Researcher: How does an antibody grip a surface where acidic and basic side chains sit side by side, so that a charge suited to one neighbour may repel the next? This largely helical site belongs to a bacterial DUF1330 domain-containing protein.

Target: MSAFVIFDVDIHNPERYQDFIREVKPAIESAGARYLARGGPHKVHEGDWSPRRIVLIEFPSVQAWESFYNGPVYQGLKAVRDECSSARLVCVDGLAQ

Starting antibody Fv: VH: QITLKESGPTLVKPTQTLTLTCTFSGFLFTNVDIELSWIRQPPGKALEWLASILADDLKFFNPSLKSRLTVTKDTSKNQVVLTMTNMDPVDTATYYCARTEFDPRKIEVTGIWGQGTLVTVSS VL: DIQMTQSPSSLSTSVGDRVTITCRASQDISSALAWYQQKPGKAPKLLIYAASNLYSGVASRFSGSGSGTDFTFTISSLQPEDVATYFCQQARRAPDTFGQGTKLEIK

Co-folded model of the target and the binder:
Amino acid sequence: MSAFVIFDVDIHNPERYQDFIREVKPAIESAGARYLARGGPHKVHEGDWSPRRIVLIEFPSVQAWESFYNGPVYQGLKAVRDECSSARLVCVDGLAQ
Amino acid sequence: QITLKESGPTLVKPTQTLTLTCTFSGFLFTNVDIELSWIRQPPGKALEWLASILADDLKFFNPSLKSRLTVTKDTSKNQVVLTMTNMDPVDTATYYCARTEFDPRKIEVTGIWGQGTLVTVSS
Amino acid sequence: DIQMTQSPSSLSTSVGDRVTITCRASQDISSALAWYQQKPGKAPKLLIYAASNLYSGVASRFSGSGSGTDFTFTISSLQPEDVATYFCQQARRAPDTFGQGTKLEIK
């Protein structure tokens, strides 16, 4: 059962963020995940919120996401991301297929 | 076959704004694996990276030139456009469009380059 | 910025000779280094990526090695068509930076 990670990032230093995305993309794909949306234009239809850059990622399961998230590869990459951005992210269980 | 072609003026005067267009074919710029980049080479000198853009419109600029650069894309026309303000004779160079793809082994590969366009800045 | 220093700046040698060019990074770039060939009036041509991987369609006489800060590019047996300028590029840390090049000529 797929899990979906919703990521909202405010980038402070784009060039350092480039270093992050060059390494994180292969790491995510090696974990069996795929990008569904990555920084595309978005429009707020309701609510008083202002997302910056939205990323949607599908993982094979919540377990796969949590193993990746808590693993040394992602934690090292998260340290880089934290240098250059502020982020909020949430993982959501998908519907049974 | 993948191709990239630079177009724009070959001569600009100091202080003018340069606009260059990279027209690409043989792939869709919707794949998040691909960076399109502008790189220049002054005569007899090293290549210098200027800017890159991703399919999701994330943009990166050489910090030394960032205030003078704008990059945009038009995926319906298969184009990426570089704008560089306040041109100076030291900006005389061949300007290249290049395509970078990420190998599954987490390695950046810039294997496809346009032929380049020489831009001369002189009074 | 990471500075890339190549050695030598020029080289003149004979067909069939082994050619060695080095590239040194001002800080650790792991294996994020590429080698290019450029002929006059032409765009760069990628030969080697990730320090040691031969790019598709590139002749096997070209090779690369190294990691960290010191990298080597080798032509095992120089051919007449290999006359060109060769340079390295790091992609470990933005901005991407390039070596100044090594001009290779035949005696």

Modeller: All structures and binding outcomes here are computed predictions, not experimental measurements. Numbering is sequential along each chain; antibody residues are marked VH or VL, and unmarked residues are the target's. Each trial is compared with the parent, the best design so far.

Researcher: What does VH Val32Ser do in CDR-H1?

Modeller: The predicted effect is positive, and it becomes the parent. Valine rests against Arg38, whereas serine only grazes it, and VL Arg93 gains a salt bridge to Asp19. A small polar residue may suit these charged surroundings better.

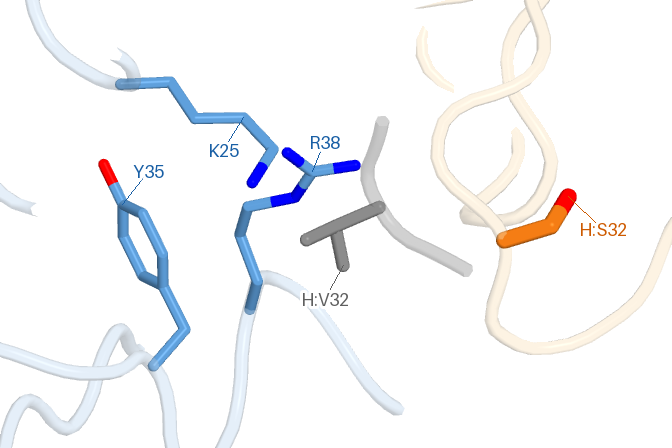
VH Val32Ser beside Lys25, Tyr35 and Arg38, with the old side chain gray, the new one orange and target residues blue. In every panel, a dashed line is a polar contact in that particular model; some don't hold up in repeat predictions, and the text doesn't count them.

Researcher: And next door, VH Asp33Arg?

Modeller: It is far less likely to bind, by the model. Aspartate pairs with Lys25 and Arg38; with arginine, the antibody has no reliable placement. A positive charge probably repels both partners.

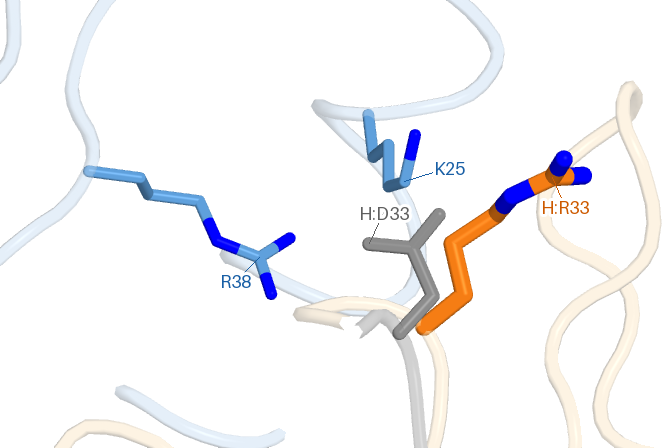
VH Asp33Arg overlaid on the parent's pose, with target Lys25 and Arg38.

Researcher: What about VL Arg92His in CDR-L3?

Modeller: It underperforms badly in silico. Arginine forms a salt bridge with Glu23, while the variant's binding arrangement is uncertain. Histidine, shorter and mostly neutral, probably cannot replace that pairing.

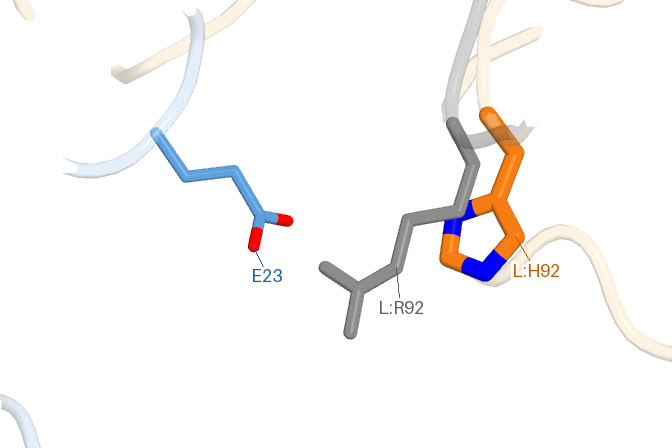
VL Arg92His with target Glu23.

Researcher: How does VH Phe102Asp fare in CDR-H3?

Modeller: It is predicted to stabilize the complex and is kept. Phenylalanine lies against Arg22, while aspartate finds no steady partner. VH Pro104 now meets Glu29, VH Lys106 leaves Pro26, and VH Glu108 loses its bridge to Arg22. The loop may settle differently, but these contacts do not clearly explain the gain.

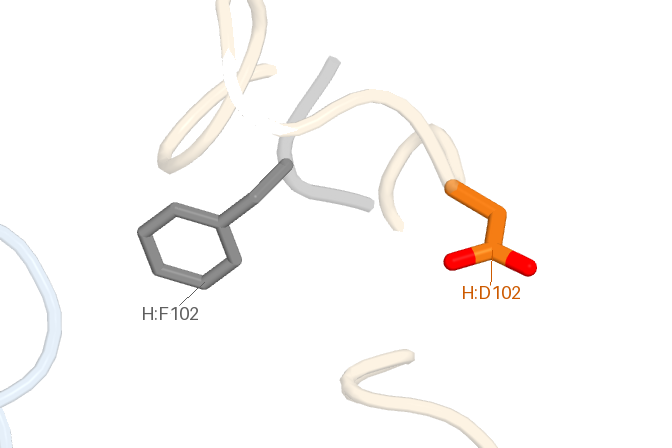
VH Phe102Asp, with the old binder overlaid on the new pose.

Researcher: And VL Ala94Ser in CDR-L3?

Modeller: It outperforms the parent in silico and replaces it. Serine retains alanine's packing against Glu15 and backbone hydrogen bond to Asp19, and adds a hydrogen bond to Gln18. That bond, gained with little extra bulk, plausibly explains the benefit.

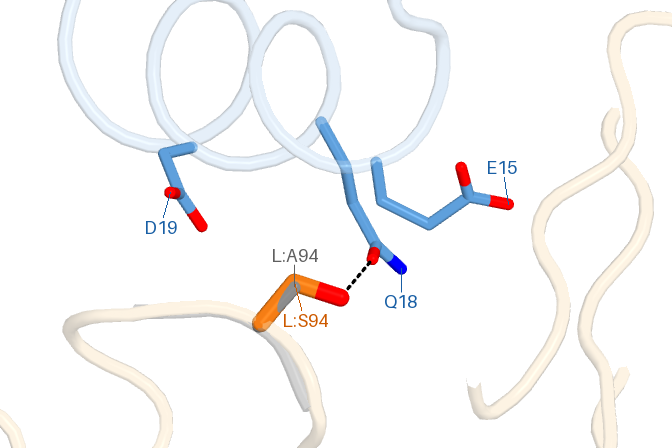
VL Ala94Ser with target Glu15, Gln18 and Asp19.

Researcher: What happens with VH Phe60Asn in CDR-H2?

Modeller: The predicted effect is strongly negative. The ring lies across Pro14, Glu15 and Gln18, and with asparagine no dependable complex emerges. A small amide probably cannot cover the nonpolar parts of that helical patch.

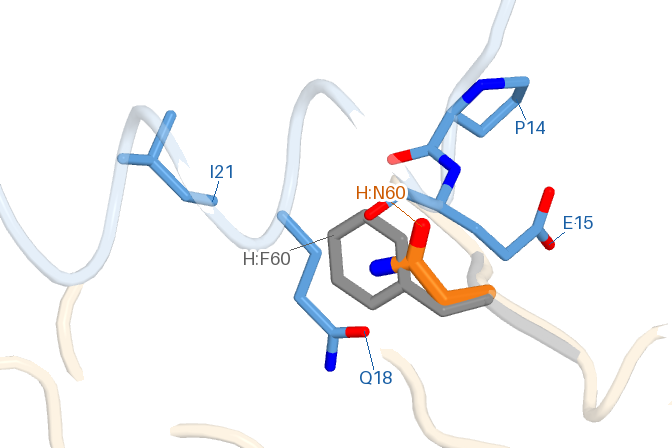
VH Phe60Asn overlaid on the parent's pose, with target Pro14, Glu15, Gln18 and Ile21.

Researcher: And VH Asp56Trp in the same loop?

Modeller: It is predicted to destabilize the complex. Aspartate touches Gly39 and forms a salt bridge with Arg53. Tryptophan spreads over Gly39, Gly40 and Pro41, and VH Phe60 reaches Ile21, but the extra packing apparently does not repay the lost charge pair.

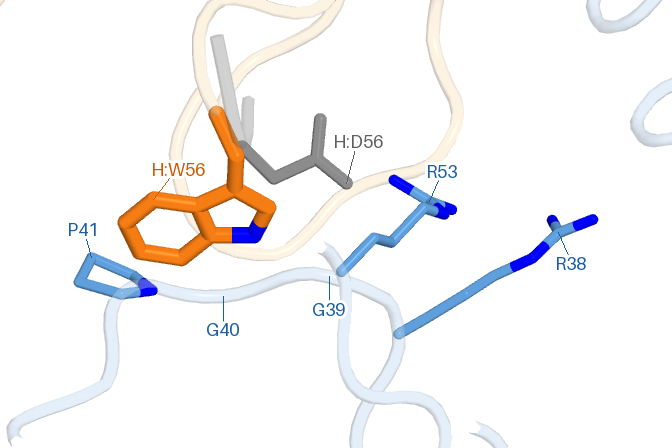
VH Asp56Trp with target Arg38, Gly39, Gly40, Pro41 and Arg53.

Researcher: What about VH Phe60Gln?

Modeller: By the model, binding is much less likely. In place of the ring's contacts with Pro14, Glu15 and Gln18, there is no trustworthy arrangement. Although longer than asparagine, glutamine likewise lacks a broad hydrophobic face, which may be what matters.

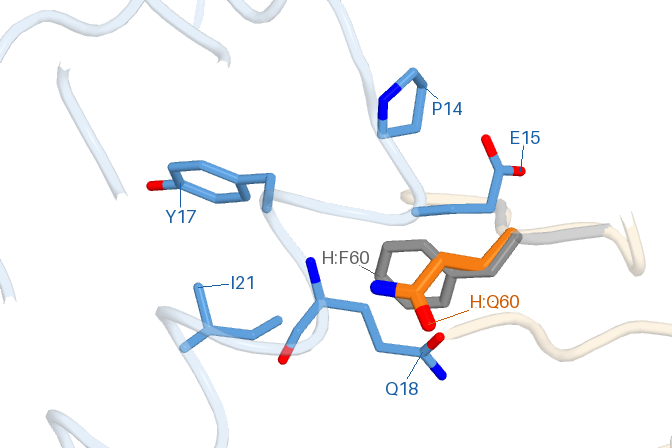
VH Phe60Gln overlaid on the parent's pose, with target Pro14, Glu15, Tyr17, Gln18 and Ile21.

Researcher: How does VL Ser94His compare?

Modeller: It underperforms by a wide margin in silico. Histidine keeps serine's contacts with Glu15, Gln18 and Asp19, though VH Phe60 loses touch with Glu15. The contacts explain little of so large a drop; the bigger side chain may crowd the interface.

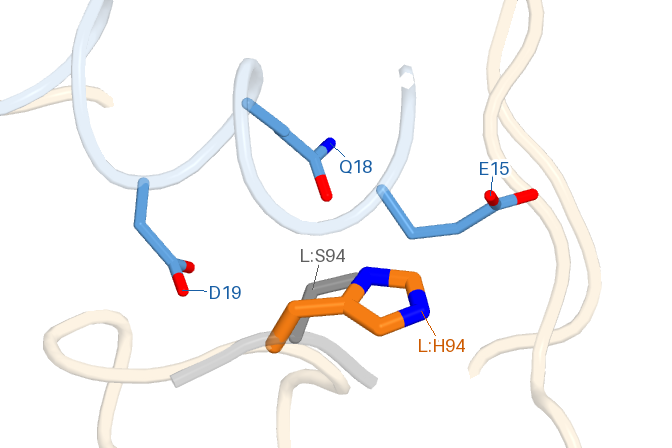
VL Ser94His with target Glu15, Gln18 and Asp19.

Researcher: And VH Glu35Gln in CDR-H1?

Modeller: This variant is more likely to bind, by the model, and becomes the parent. Glutamate hydrogen-bonds to Gln18 and pairs with Arg22; glutamine merely brushes Gln18. Meanwhile VH Asp102 takes over the Lys25 salt bridge from VH Asp33, which also loses packing against Arg38, and VH Lys106 settles against Lys25 and Glu29. Removing one charge from an acid-rich binding surface may let the others pair more favorably.

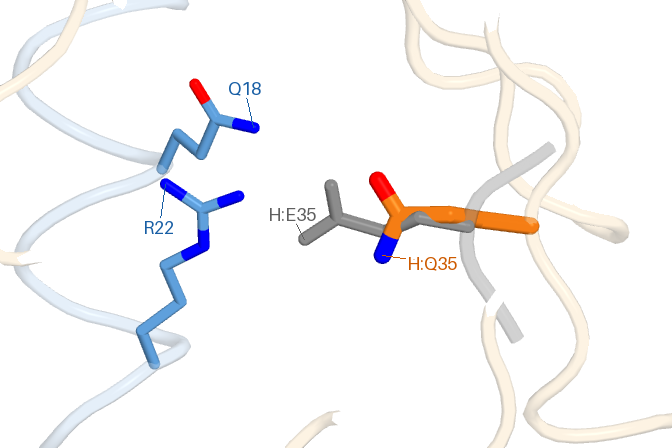
VH Glu35Gln with target Gln18 and Arg22.

Researcher: What does VL Arg93Gly do in CDR-L3?

Modeller: It is predicted to destabilize the complex greatly. Arginine bridges to Asp19 and leans on Arg16 despite their like charges; glycine scarcely reaches Asp19 and Arg22. VH Ser32 and VH Asp102 gain contacts, while VH Lys106 and VH Glu108 lose theirs with Lys25. Lost bulk or a looser backbone could be responsible.

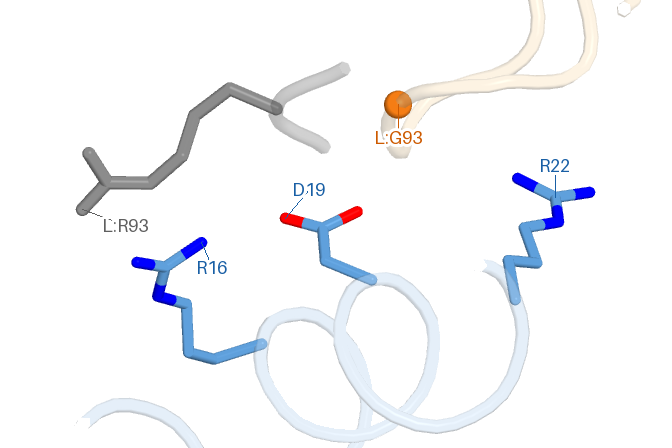
VL Arg93Gly with target Arg16, Asp19 and Arg22.

Researcher: And VH Lys59Phe in CDR-H2?

Modeller: Its predicted effect is sharply negative. Both residues only skim Pro14 and Glu15, so target contacts do not explain the result.

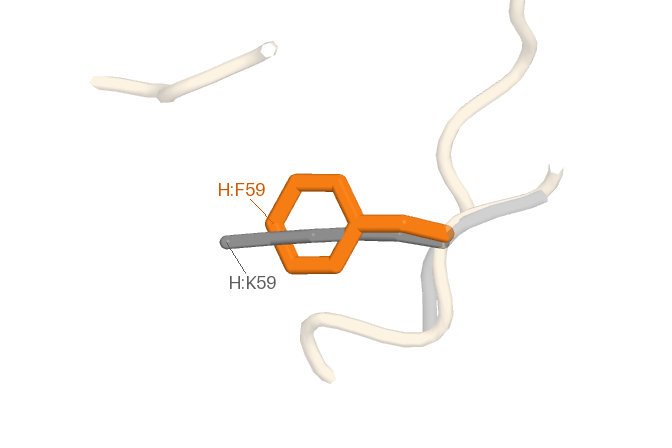
Close-up of VH Lys59Phe.

Researcher: What about VH Lys106Gly in CDR-H3?

Modeller: The prediction is essentially unchanged, and the parent stays. Lysine's packing against Lys25 and Glu29 gives way to faint contact with those residues and Pro26. VH Asp102 gains packing against Lys25, and VH Asp33 loses its Arg38 bridge. The lysine side chain appears dispensable.

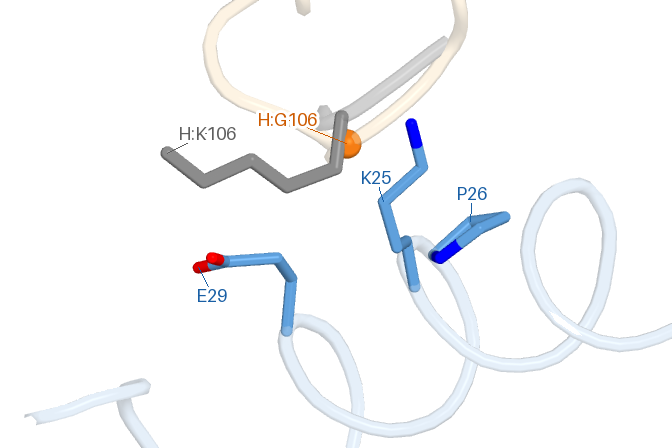
VH Lys106Gly with target Lys25, Pro26 and Glu29.

Researcher: How does VH Asp33Glu fare?

Modeller: It roughly matches the parent in silico and is not kept. Glutamate preserves the Arg38 salt bridge and adds packing there. Taken with the arginine variant, this suggests that charge matters more than length.

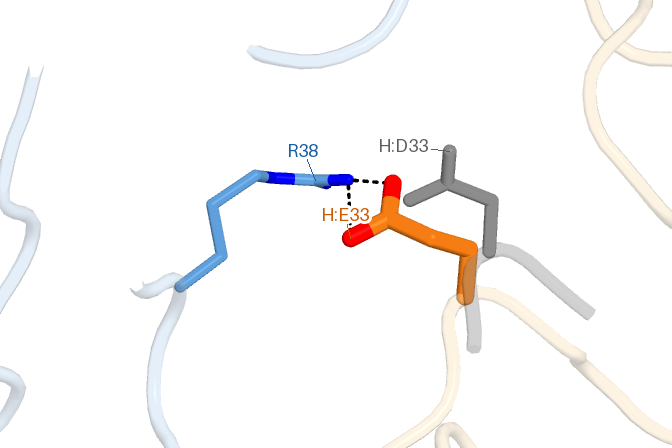
VH Asp33Glu with target Arg38.

Researcher: And VH Phe60Leu?

Modeller: It underperforms heavily in silico. Leucine still touches Pro14, Glu15 and Gln18, but VH Leu58 leaves Tyr17, VH Glu108 loses its Lys25 bridge, and VL Arg93 trades its Asp19 bridge for packing. Hydrophobicity alone seems insufficient; the flat ring may help position the surrounding contacts.

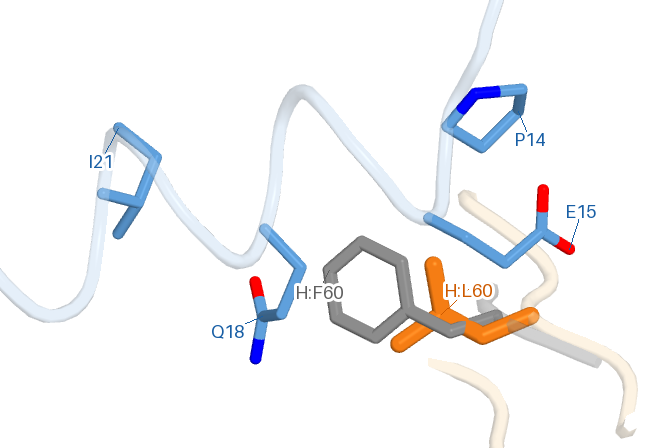
VH Phe60Leu with target Pro14, Glu15, Gln18 and Ile21.

Researcher: What happens with VL Arg93Tyr?

Modeller: The predicted effect is about neutral, so arginine stays. Tyrosine only grazes Arg16 and Asp19, giving up both the salt bridge and the like-charge contact, which may offset each other. Set beside glycine, it suggests that having a substantial side chain matters more than its charge.

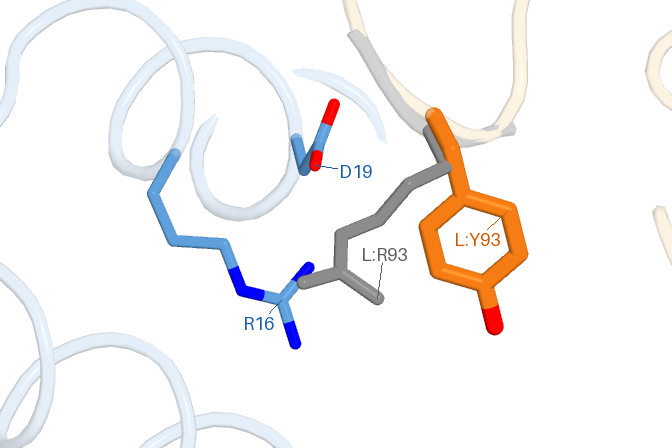
VL Arg93Tyr with target Arg16 and Asp19.

Researcher: And VH Phe61Asn in CDR-H2?

Modeller: It is about as likely to bind, by the model, and the parent stands. Both residues hydrogen-bond to Glu15 through the backbone, which probably explains the tolerance.

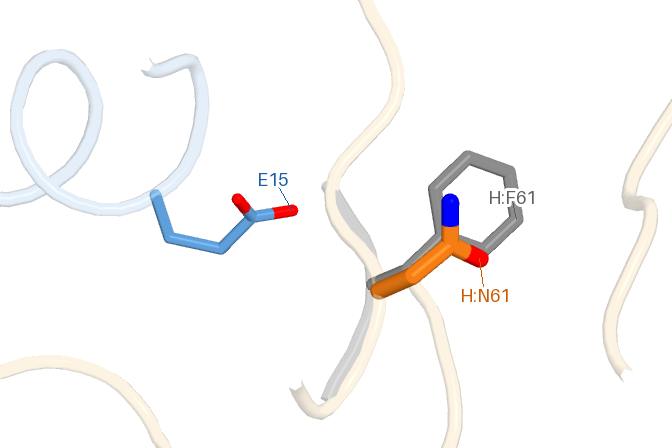
VH Phe61Asn with target Glu15.

Researcher: Which design is best overall?

Modeller: The one combining VH Val32Ser, VH Glu35Gln, VH Phe102Asp and VL Ala94Ser. It far outperforms the start in silico, and its interface is predicted with confidence.

Final sequence: VH: QITLKESGPTLVKPTQTLTLTCTFSGFLFTNSDIQLSWIRQPPGKALEWLASILADDLKFFNPSLKSRLTVTKDTSKNQVVLTMTNMDPVDTATYYCARTEDDPRKIEVTGIWGQGTLVTVSS VL: DIQMTQSPSSLSTSVGDRVTITCRASQDISSALAWYQQKPGKAPKLLIYAASNLYSGVASRFSGSGSGTDFTFTISSLQPEDVATYFCQQARRSPDTFGQGTKLEIK

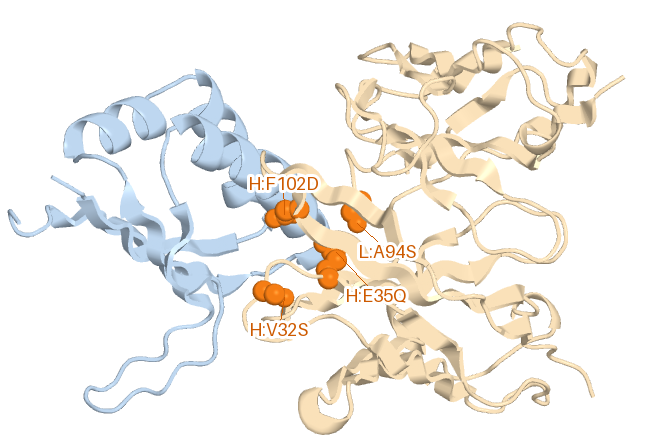
The final complex, with the target pale blue, the binder pale orange and side chains that differ from the start as orange spheres.

Researcher: So what does this target want from a binder?

Modeller: The predictions favor hydrophobic packing supported by matched charges. They prefer phenylalanine at VH 60, over Pro14, Glu15 and Gln18, while nearby VH Leu58 covers Ile11 and Tyr17. They favor acids at VH 33 and VH 56, facing Arg38 and Arg53, and arginine at VL 92, facing Glu23. VH Lys66, VH Glu108 and VL Asp96 supply further modelled salt bridges, though no trial tests them.

Serine is preferred at VH 32 and VL 94, neutral glutamine at VH 35, and aspartate at VH 102, which ends up paired with Lys25. VH 61 and VH 106 tolerate the replacements tried, and VL 93 accepts arginine or tyrosine. The predictions argue against leucine or an amide at VH 60, reversed charge at VH 33, tryptophan at VH 56, phenylalanine at VH 59, histidine at VL 92 or VL 94, and glycine at VL 93.